Nanobody variants against a Mesorhizobium DUF982 protein

The target is a DUF982 domain-containing protein from an unclassified Mesorhizobium, possibly one domain of it: MTKKSFGRPVPILVGLGFPRHVENIWQAYDVLNEWPSRGPAHKAAFDACRAGLADEVDAETVRAAFEAFARKAGILAHDVAAEIPGRHQSHCGSRRRLKCPAGHVTC

The starting nanobody, numbered straight along its chain rather than by an antibody scheme, is: EVKLVESGGGLVQPGGSLRLSCAASGSTSPFLFMGWYRQTPGKQRDLVADITINGDIRYGDSVKGRFTISRDNTKNTVYLQMNSLKPEDTAVYYCYGFLRGGGTYWGQGTQVTVSS

Structure prediction before any mutation:
């Protein structure tokens, strides 16, 4: 059976919070299926996903196409400094602690 | 029981047209994508076309511009309009579809023969 998992996840930054890790062809498929724009990079990645699911190409070929899409879309997490220390906007949780009233964060 | 049933195959002259249909039967979720592969004796199966539930399409290189795939999600049915048919299009055409969770389904195949 042809492997559907990526050797390394593709970390993407969509919406708020920490990167989402795309680990296999099915997860890449779901991202692409829900994506609002259908430009050339999207088409290439989605074609690759279906080819991978049909055993036409291996998972690493699909990963490369998906990563290229994520880069073009500006959501590839390591291009967006997602691992910068101090980028945790909630050191002790939400900003509800401006006066730091006993929250769930150990301040 | 999920079944895919092809129809519309047959004999046609070069330059002619055929329309294939593939209907899914059985109590099932909508297919994420559906399409066709074709196979000639002694050769590997080739992609003809597929289409996602949202209308995203890919074509095999040898059929681009001549074949058109479409889908009716309410009938769980996919169609292939084949125009400008050539002798090299002669093959058994197999419908296929994918369900969420990796399930793959194949039809029995329908013969298309392009000959004078």
């Amino acid at each position: 059976m042809t492997k559907k998992s990526f050797g390394r996840p593709v970390p993407i930054l969509v919406g708020l919070g920490f990167p989402r890790h795309v680990e296999n062809i099915w997860q890449a498929y779901d991202v692409l299926n829900e994506w609002p724009s259908r430009g050339p990079a999207h088409k290439a990645a989605f074609d690759a996903c279906r080819a991978g699911l049909a055993d036409e190409v291996d998972a690493e070929t699909v990963r490369a196409a998906f990563e290229a899409f994520a880069r073009k879309a500006g959501i590839l997490a390591h291009d967006v400094a997602a691992e910068i220390p101090g980028r945790h906007q909630s050191h002790c949780g939400s900003r509800r602690r401006l006066k730091c009233p006993a929250g769930h964060v150990t301040c | 029981e999920v079944k895919l049933v092809e129809s519309g195959g047959g004999l046609v002259q070069p330059g002619g047209s055929l329309r294939l249909s593939c209907a899914a039967s059985g109590s099932t979720s909508p297919f994420l994508f559906m399409g066709w592969y074709r196979q000639t004796p002694g050769k590997q199966r080739d992609l003809v076309a597929d289409i996602t539930i949202n209308g995203d399409i890919r074509y095999g290189d040898s059929v681009k511009g001549r074949f058109t795939i479409s889908r009716d999600n309410t009938k769980n049915t996919v169609y292939l309009q084949m125009n400008s048919l050539k002798p090299e299009d002669t093959a058994v055409y197999y419908c296929y579809g994918f369900l969420r969770g990796g399930g793959t389904y194949w039809g029995q195949g329908t013969q298309v023969t392009v000959s004078s």

All structures here are computed, and every effect on binding is an estimate that no experiment has checked.

1. Problem: In the binder, F33 in CDR1 lies against target Y29, R50 and L53. R58 in CDR2 rests on target D47, R50 and A51 and forms a salt bridge with target E56, though it sits near the like charge of R50. How do F33I and R58L fare together? Solution: The variant comes out far behind in the prediction, so the starting sequence remains the working design. No reliable binding position emerges. Losing a broad ring and a salt bridge may outweigh any relief of charge repulsion.

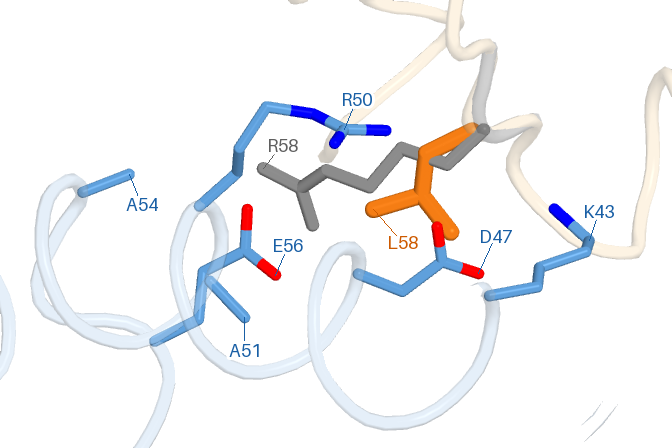
R58L near target D47, R50 and E56, overlaid on the earlier pose, with the old side chain gray, the new one orange and target residues blue. The close-ups each come from a single predicted structure, whose polar contacts are dashed; some don't hold up in repeat predictions, and the text doesn't count them.

2. Problem: In CDR3, binder R100 pairs with target D30, while G101 and T104 have no lasting contact. What follows from R100P, G101Y and T104V? Solution: The prediction puts this variant far behind, and its placement is uncertain. Proline removes the positive charge and restricts the backbone, making it a plausible cause, though this variant alone cannot establish that.

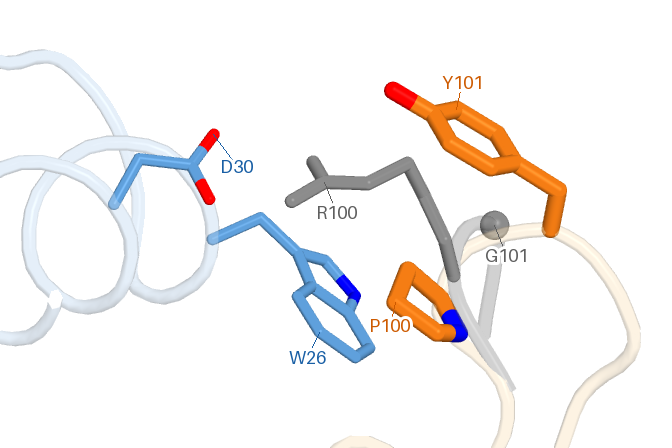
G101Y and R100P near target W26 and D30, overlaid on the earlier pose.

3. Problem: Binder L32 in CDR1 nestles against target W26 and Y29, and its backbone hydrogen-bonds to Y29. What happens when L32I joins R100P, at the salt bridge to target D30, and T104V, outside the contacts? Solution: This combination comes out far behind in the prediction, with no dependable pose. Isoleucine branches closer to the backbone than leucine and may fit the aromatic patch poorly, but the proline could also account for the result.

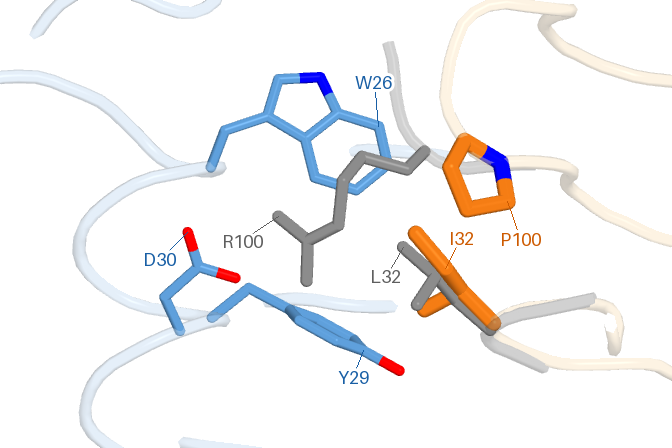
L32I and R100P near target W26, Y29 and D30, overlaid on the earlier pose.

4. Problem: R58L removes the binder arginine spanning target D47, R50, A51 and E56. L99S changes a CDR3 leucine that only grazes target W26. Where does the pair rank? Solution: It falls far behind in the prediction, and the binder's position is unresolved. Sharing R58L with variant 1 suggests that leucine cannot supply arginine's reach and charge, although L99 might also support its own loop.

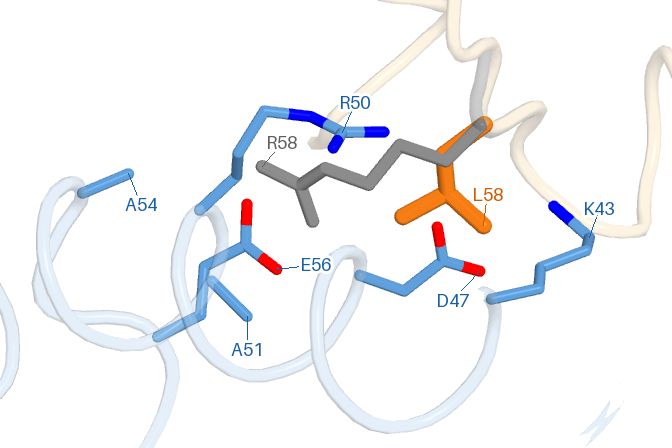
R58L near target D47, R50, A51 and E56, overlaid on the earlier pose.

5. Problem: Binder T52 in CDR2 sits against target F46 and R50, and binder L32 against target W26 and Y29. What do the similarly sized replacements L32I and T52V do? Solution: They come out far behind in the prediction and leave no trustworthy contacts. Valine mimics threonine's shape without its hydroxyl, and isoleucine rearranges leucine's atoms, so at least one site appears sensitive to more than size.

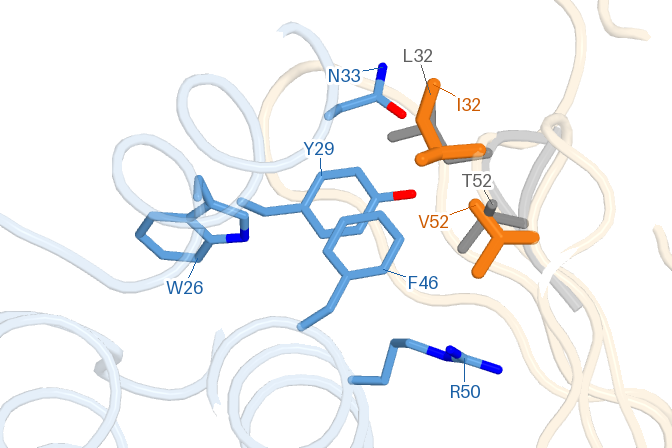
T52V and L32I with target W26, Y29, F46 and R50.

6. Problem: Binder D56 in CDR2 touches target R38 and F46 and forms a salt bridge with R38. Binder R58 lies along target D47, R50 and A51 and pairs with target E56. How do D56E and R58Y compare with the working design? Solution: Far behind is where the prediction places them, without a clear docking arrangement. Glutamate keeps the negative charge, so suspicion falls more on tyrosine, which cannot form arginine's salt bridge.

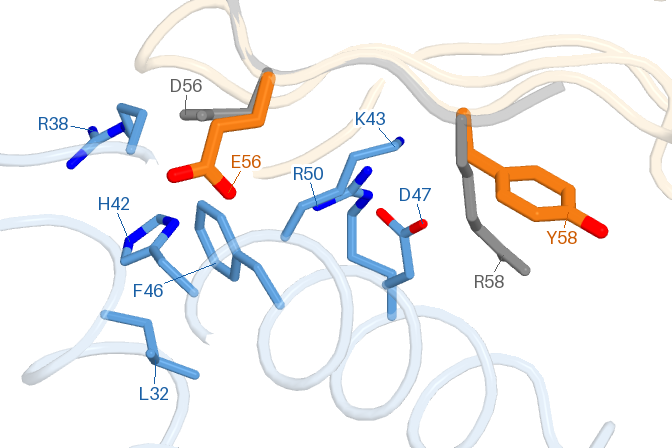
R58Y and D56E near target R38, F46, D47 and R50, overlaid on the earlier pose.

7. Problem: Binder D50 in CDR2 pairs with target R50, binder D56 pairs with target R38, and binder L99 brushes target W26. What is the effect of D50Y, D56R and L99D? Solution: The variant comes out far behind in the prediction, and the complex is poorly defined. Both acidic partners of the target arginines are gone, and a positive charge would now face R38. That mismatch is a likely explanation.

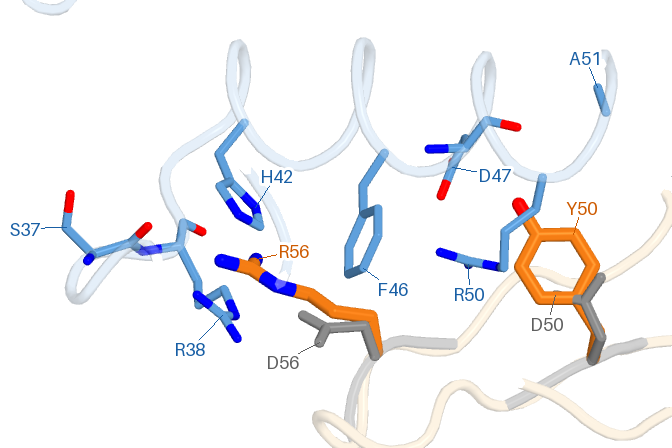
D56R and D50Y near target R38, F46 and R50, overlaid on the earlier pose.

8. Problem: L99N makes the binder's marginal contact with target W26 polar, and R100I makes the partner of target D30 nonpolar. How does this variant do? Solution: In the prediction it trails far behind, with no settled pose. Isoleucine, like proline, cannot pair with D30, which suggests that the charge matters even without proline's backbone restriction. L99N may contribute too.

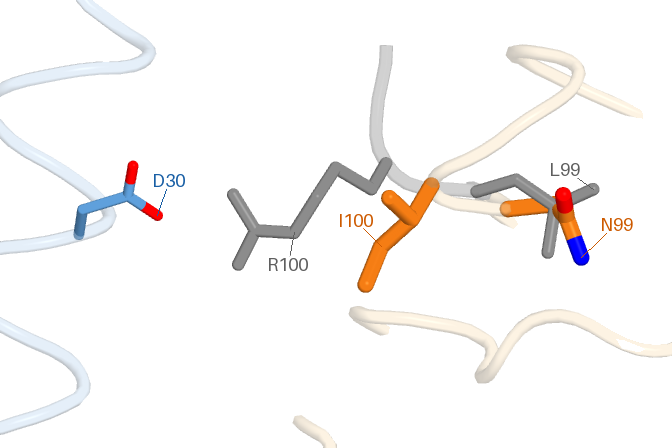
R100I and L99N near target D30, overlaid on the earlier pose.

9. Problem: Neither binder G101 nor T104 holds a steady contact with the target. What do G101Y and T104V do by themselves? Solution: The pair comes out ahead in the prediction and becomes the working design. Neither new side chain makes a consistent contact, but binder R100 now leans on target W26. A shift in CDR3 shape may be responsible, and the credit cannot be divided. Variant 2 differs only by R100P, which identifies that replacement as the cause of its predicted setback.

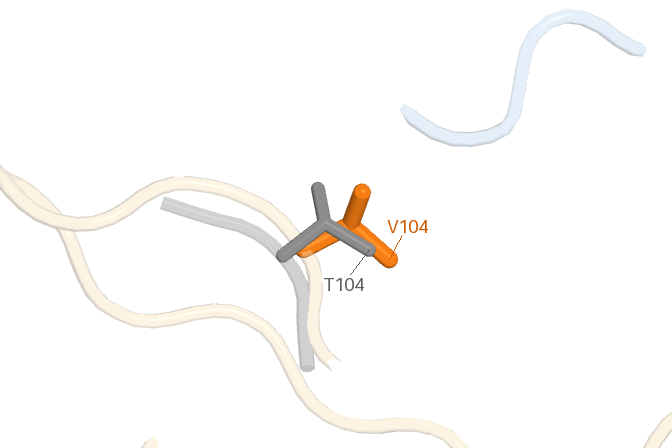
T104V, with no target residue close enough to be drawn.

10. Problem: Binder L32 meets target W26 and Y29, T52 meets target F46 and R50, and R58 lies near target D47, R50 and E56. What comes of L32N, T52Y and R58E? Solution: The prediction leaves this variant far behind the new working design and cannot place it reliably. Glutamate might attract target R50 but would face two acids. Asparagine also gives up hydrophobic surface, and tyrosine may crowd threonine's site.

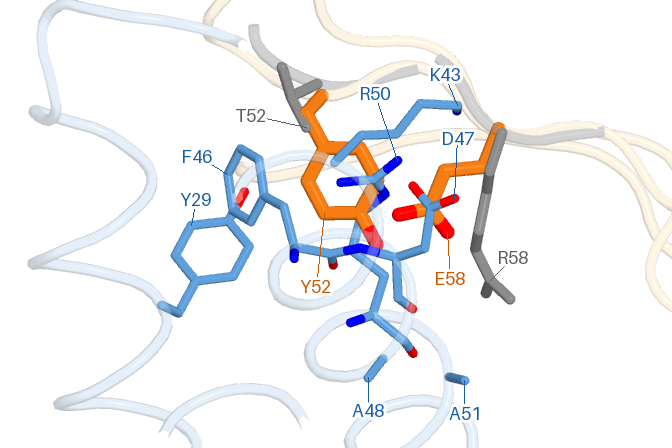
R58E and T52Y near target F46, D47 and R50, overlaid on the earlier pose.

11. Problem: Binder D56 and R58 form salt bridges with target R38 and E56, respectively. Between them, the I57 backbone hydrogen-bonds to target K43. How do D56F, I57L and R58Y fare? Solution: They come out far behind in the prediction, and the interface is uncertain. Leucine could in principle keep a backbone bond, so the likelier problem is two uncharged rings facing a highly charged surface.

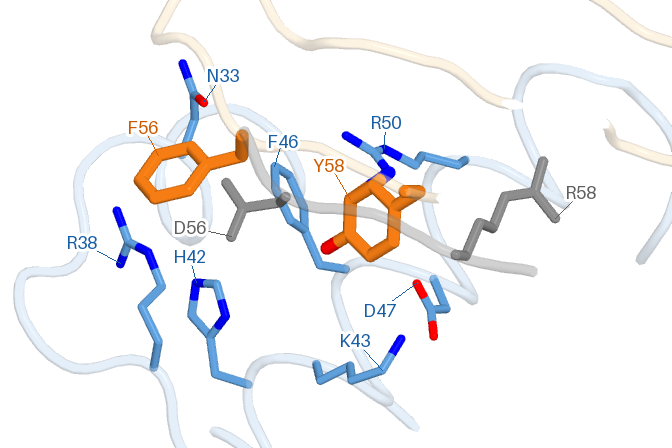
R58Y and D56F with target R38, K43, F46, D47 and R50.

12. Problem: L32R puts a charge where the binder touches target W26 and Y29, and T52I enlarges the residue against target F46 and R50. What is the outcome? Solution: The variant lands far behind in the prediction, lacking a credible pose. Arginine can stack on aromatic rings but is costly to bury, and isoleucine, like valine and tyrosine, may lack the compact polar character of threonine.

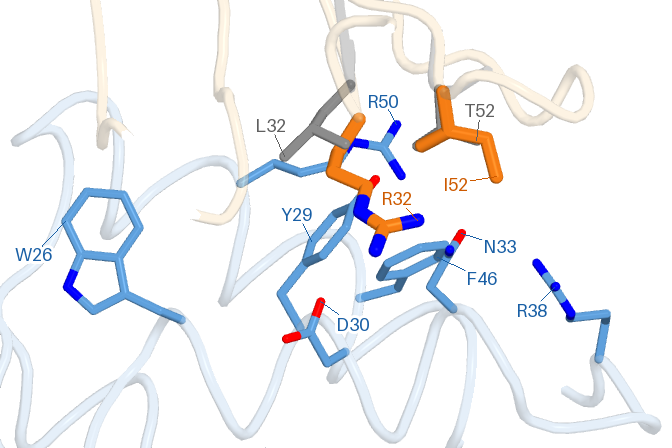
T52I and L32R with target W26, Y29, F46 and R50.

13. Problem: Binder F33 covers target Y29, R50 and L53, while binder D56 and R58 pair with target R38 and E56. What do F33T, D56Y and R58Y yield? Solution: This set comes out far behind in the prediction, with its orientation in doubt. Threonine is probably too small to cover the same patch, and tyrosine hydroxyls are unlikely to make up for two charge pairs.

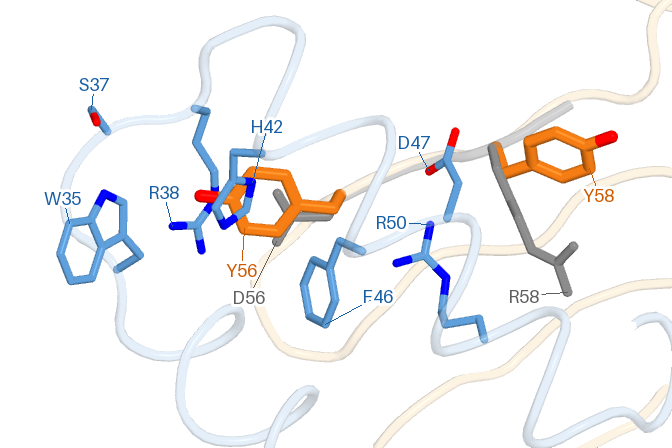
R58Y and D56Y near target R38, F46, D47 and R50, overlaid on the earlier pose.

14. Problem: In the working design, F98 in CDR3 contacts target W26, L53 and A54. Binder S29 in CDR1 and G102 in CDR3 have no regular partner. How do S29E, F98V and G102Q perform? Solution: The variant comes out ahead in the prediction and takes over as the working design. V98 retains only W26, Q102 skims that residue, and binder E29 makes no stable contact. Binder Y101 now rests on W26 in place of R100. The smaller valine may let CDR3 settle differently, but the contacts do not clearly explain the gain or single out one replacement.

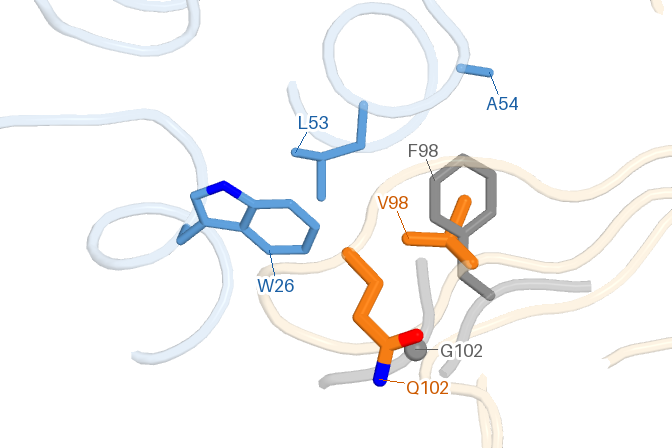
F98V and G102Q with target W26, L53 and A54.

15. Problem: Binder F33 touches target Y29, R50 and L53, D56 pairs with target R38 beside F46, and R100 pairs with target D30. What do the conservative replacements F33Y, D56E and R100K do? Solution: They come out behind in the prediction, so the working design stays. Both salt bridges survive, Y33 keeps the packing and hydrogen-bonds to the target R50 backbone, and the binder E56 backbone bonds to R50. However, the backbone bonds from binder L32 to target Y29 and binder I57 to target K43 disappear. Slightly longer side chains at 33 and 56 may push the loops out of alignment.

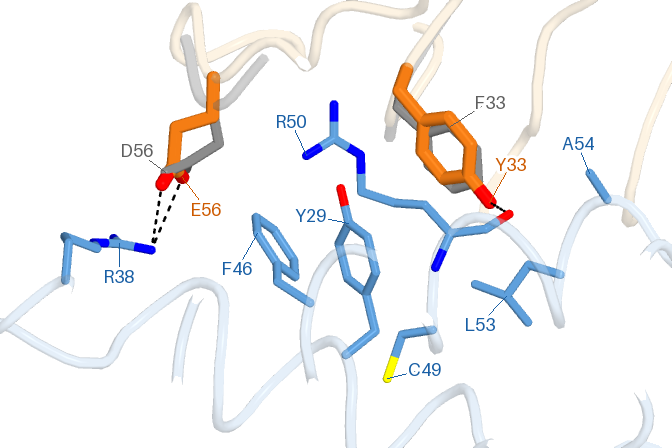
F33Y and D56E with target Y29, R38, F46, R50 and L53.

16. Problem: Binder F33 lies on target Y29, R50 and L53, Y101 lies on target W26, and G103 in CDR3 just reaches W26. Where do F33L, Y101G and G103N rank? Solution: The prediction puts them behind, and they are not kept. L33 holds only R50, G101 hardly meets W26, and N103 grazes target K4. Binder D56 gains a backbone bond to target R50, and V104 reaches target A54. Binder R45 loses its bond to the A54 backbone, T52 its contact with R50, and I57 its bond to target K43. Removing two rings probably loosens the fit.

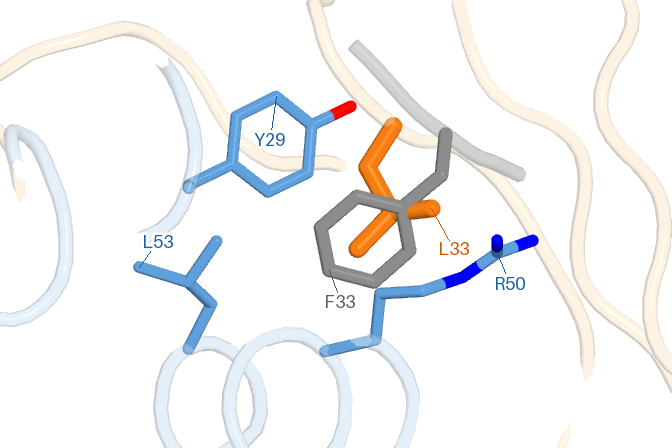
F33L with target Y29, R50 and L53.

The best design is variant 14, which carries S29E, F98V, G101Y, G102Q and T104V and comes out far ahead of the start in the prediction, with a confidently modeled interface: EVKLVESGGGLVQPGGSLRLSCAASGSTEPFLFMGWYRQTPGKQRDLVADITINGDIRYGDSVKGRFTISRDNTKNTVYLQMNSLKPEDTAVYYCYGVLRYQGVYWGQGTQVTVSS

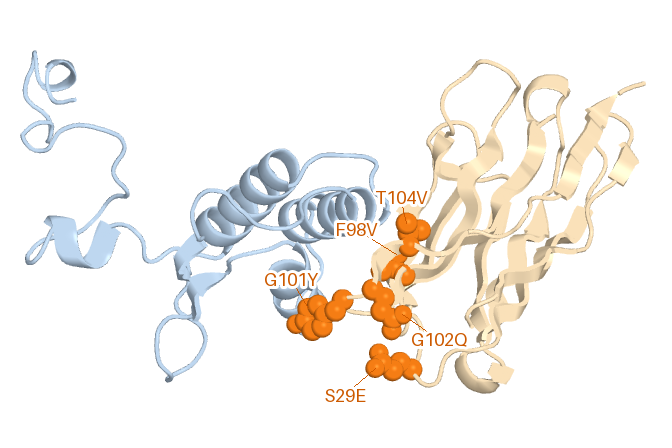
The whole final complex, with the target pale blue, the binder pale orange and the side chains that differ from the start as orange spheres.

The predictions favor a binder that covers the target's hydrophobic patch and matches the surrounding charges. In CDR1, that means leucine at 32 against target W26 and Y29, and phenylalanine at 33 across target Y29, R50 and L53. In CDR2, they favor aspartates at 50 and 56 for target R50 and R38, a small threonine at 52 against target F46, and arginine at 58 along target D47, R50 and A51, despite the nearby like charge. Binder N54 hydrogen-bonds to target N33, and framework Y37 and R45 engage target A54 and E56, though these three are never varied.

CDR3 appears to offer the most room for change, with V98 and Y101 on target W26 and a positive R100 facing target D30. The predictions argue against proline at 100, uncharged or oppositely charged replacements for the charged CDR2 residues, and even modest changes that cost the backbone bonds at binder 32 and 57. Because the replacements come in groups, only the effect of R100P is isolated, and the other preferences remain inferences.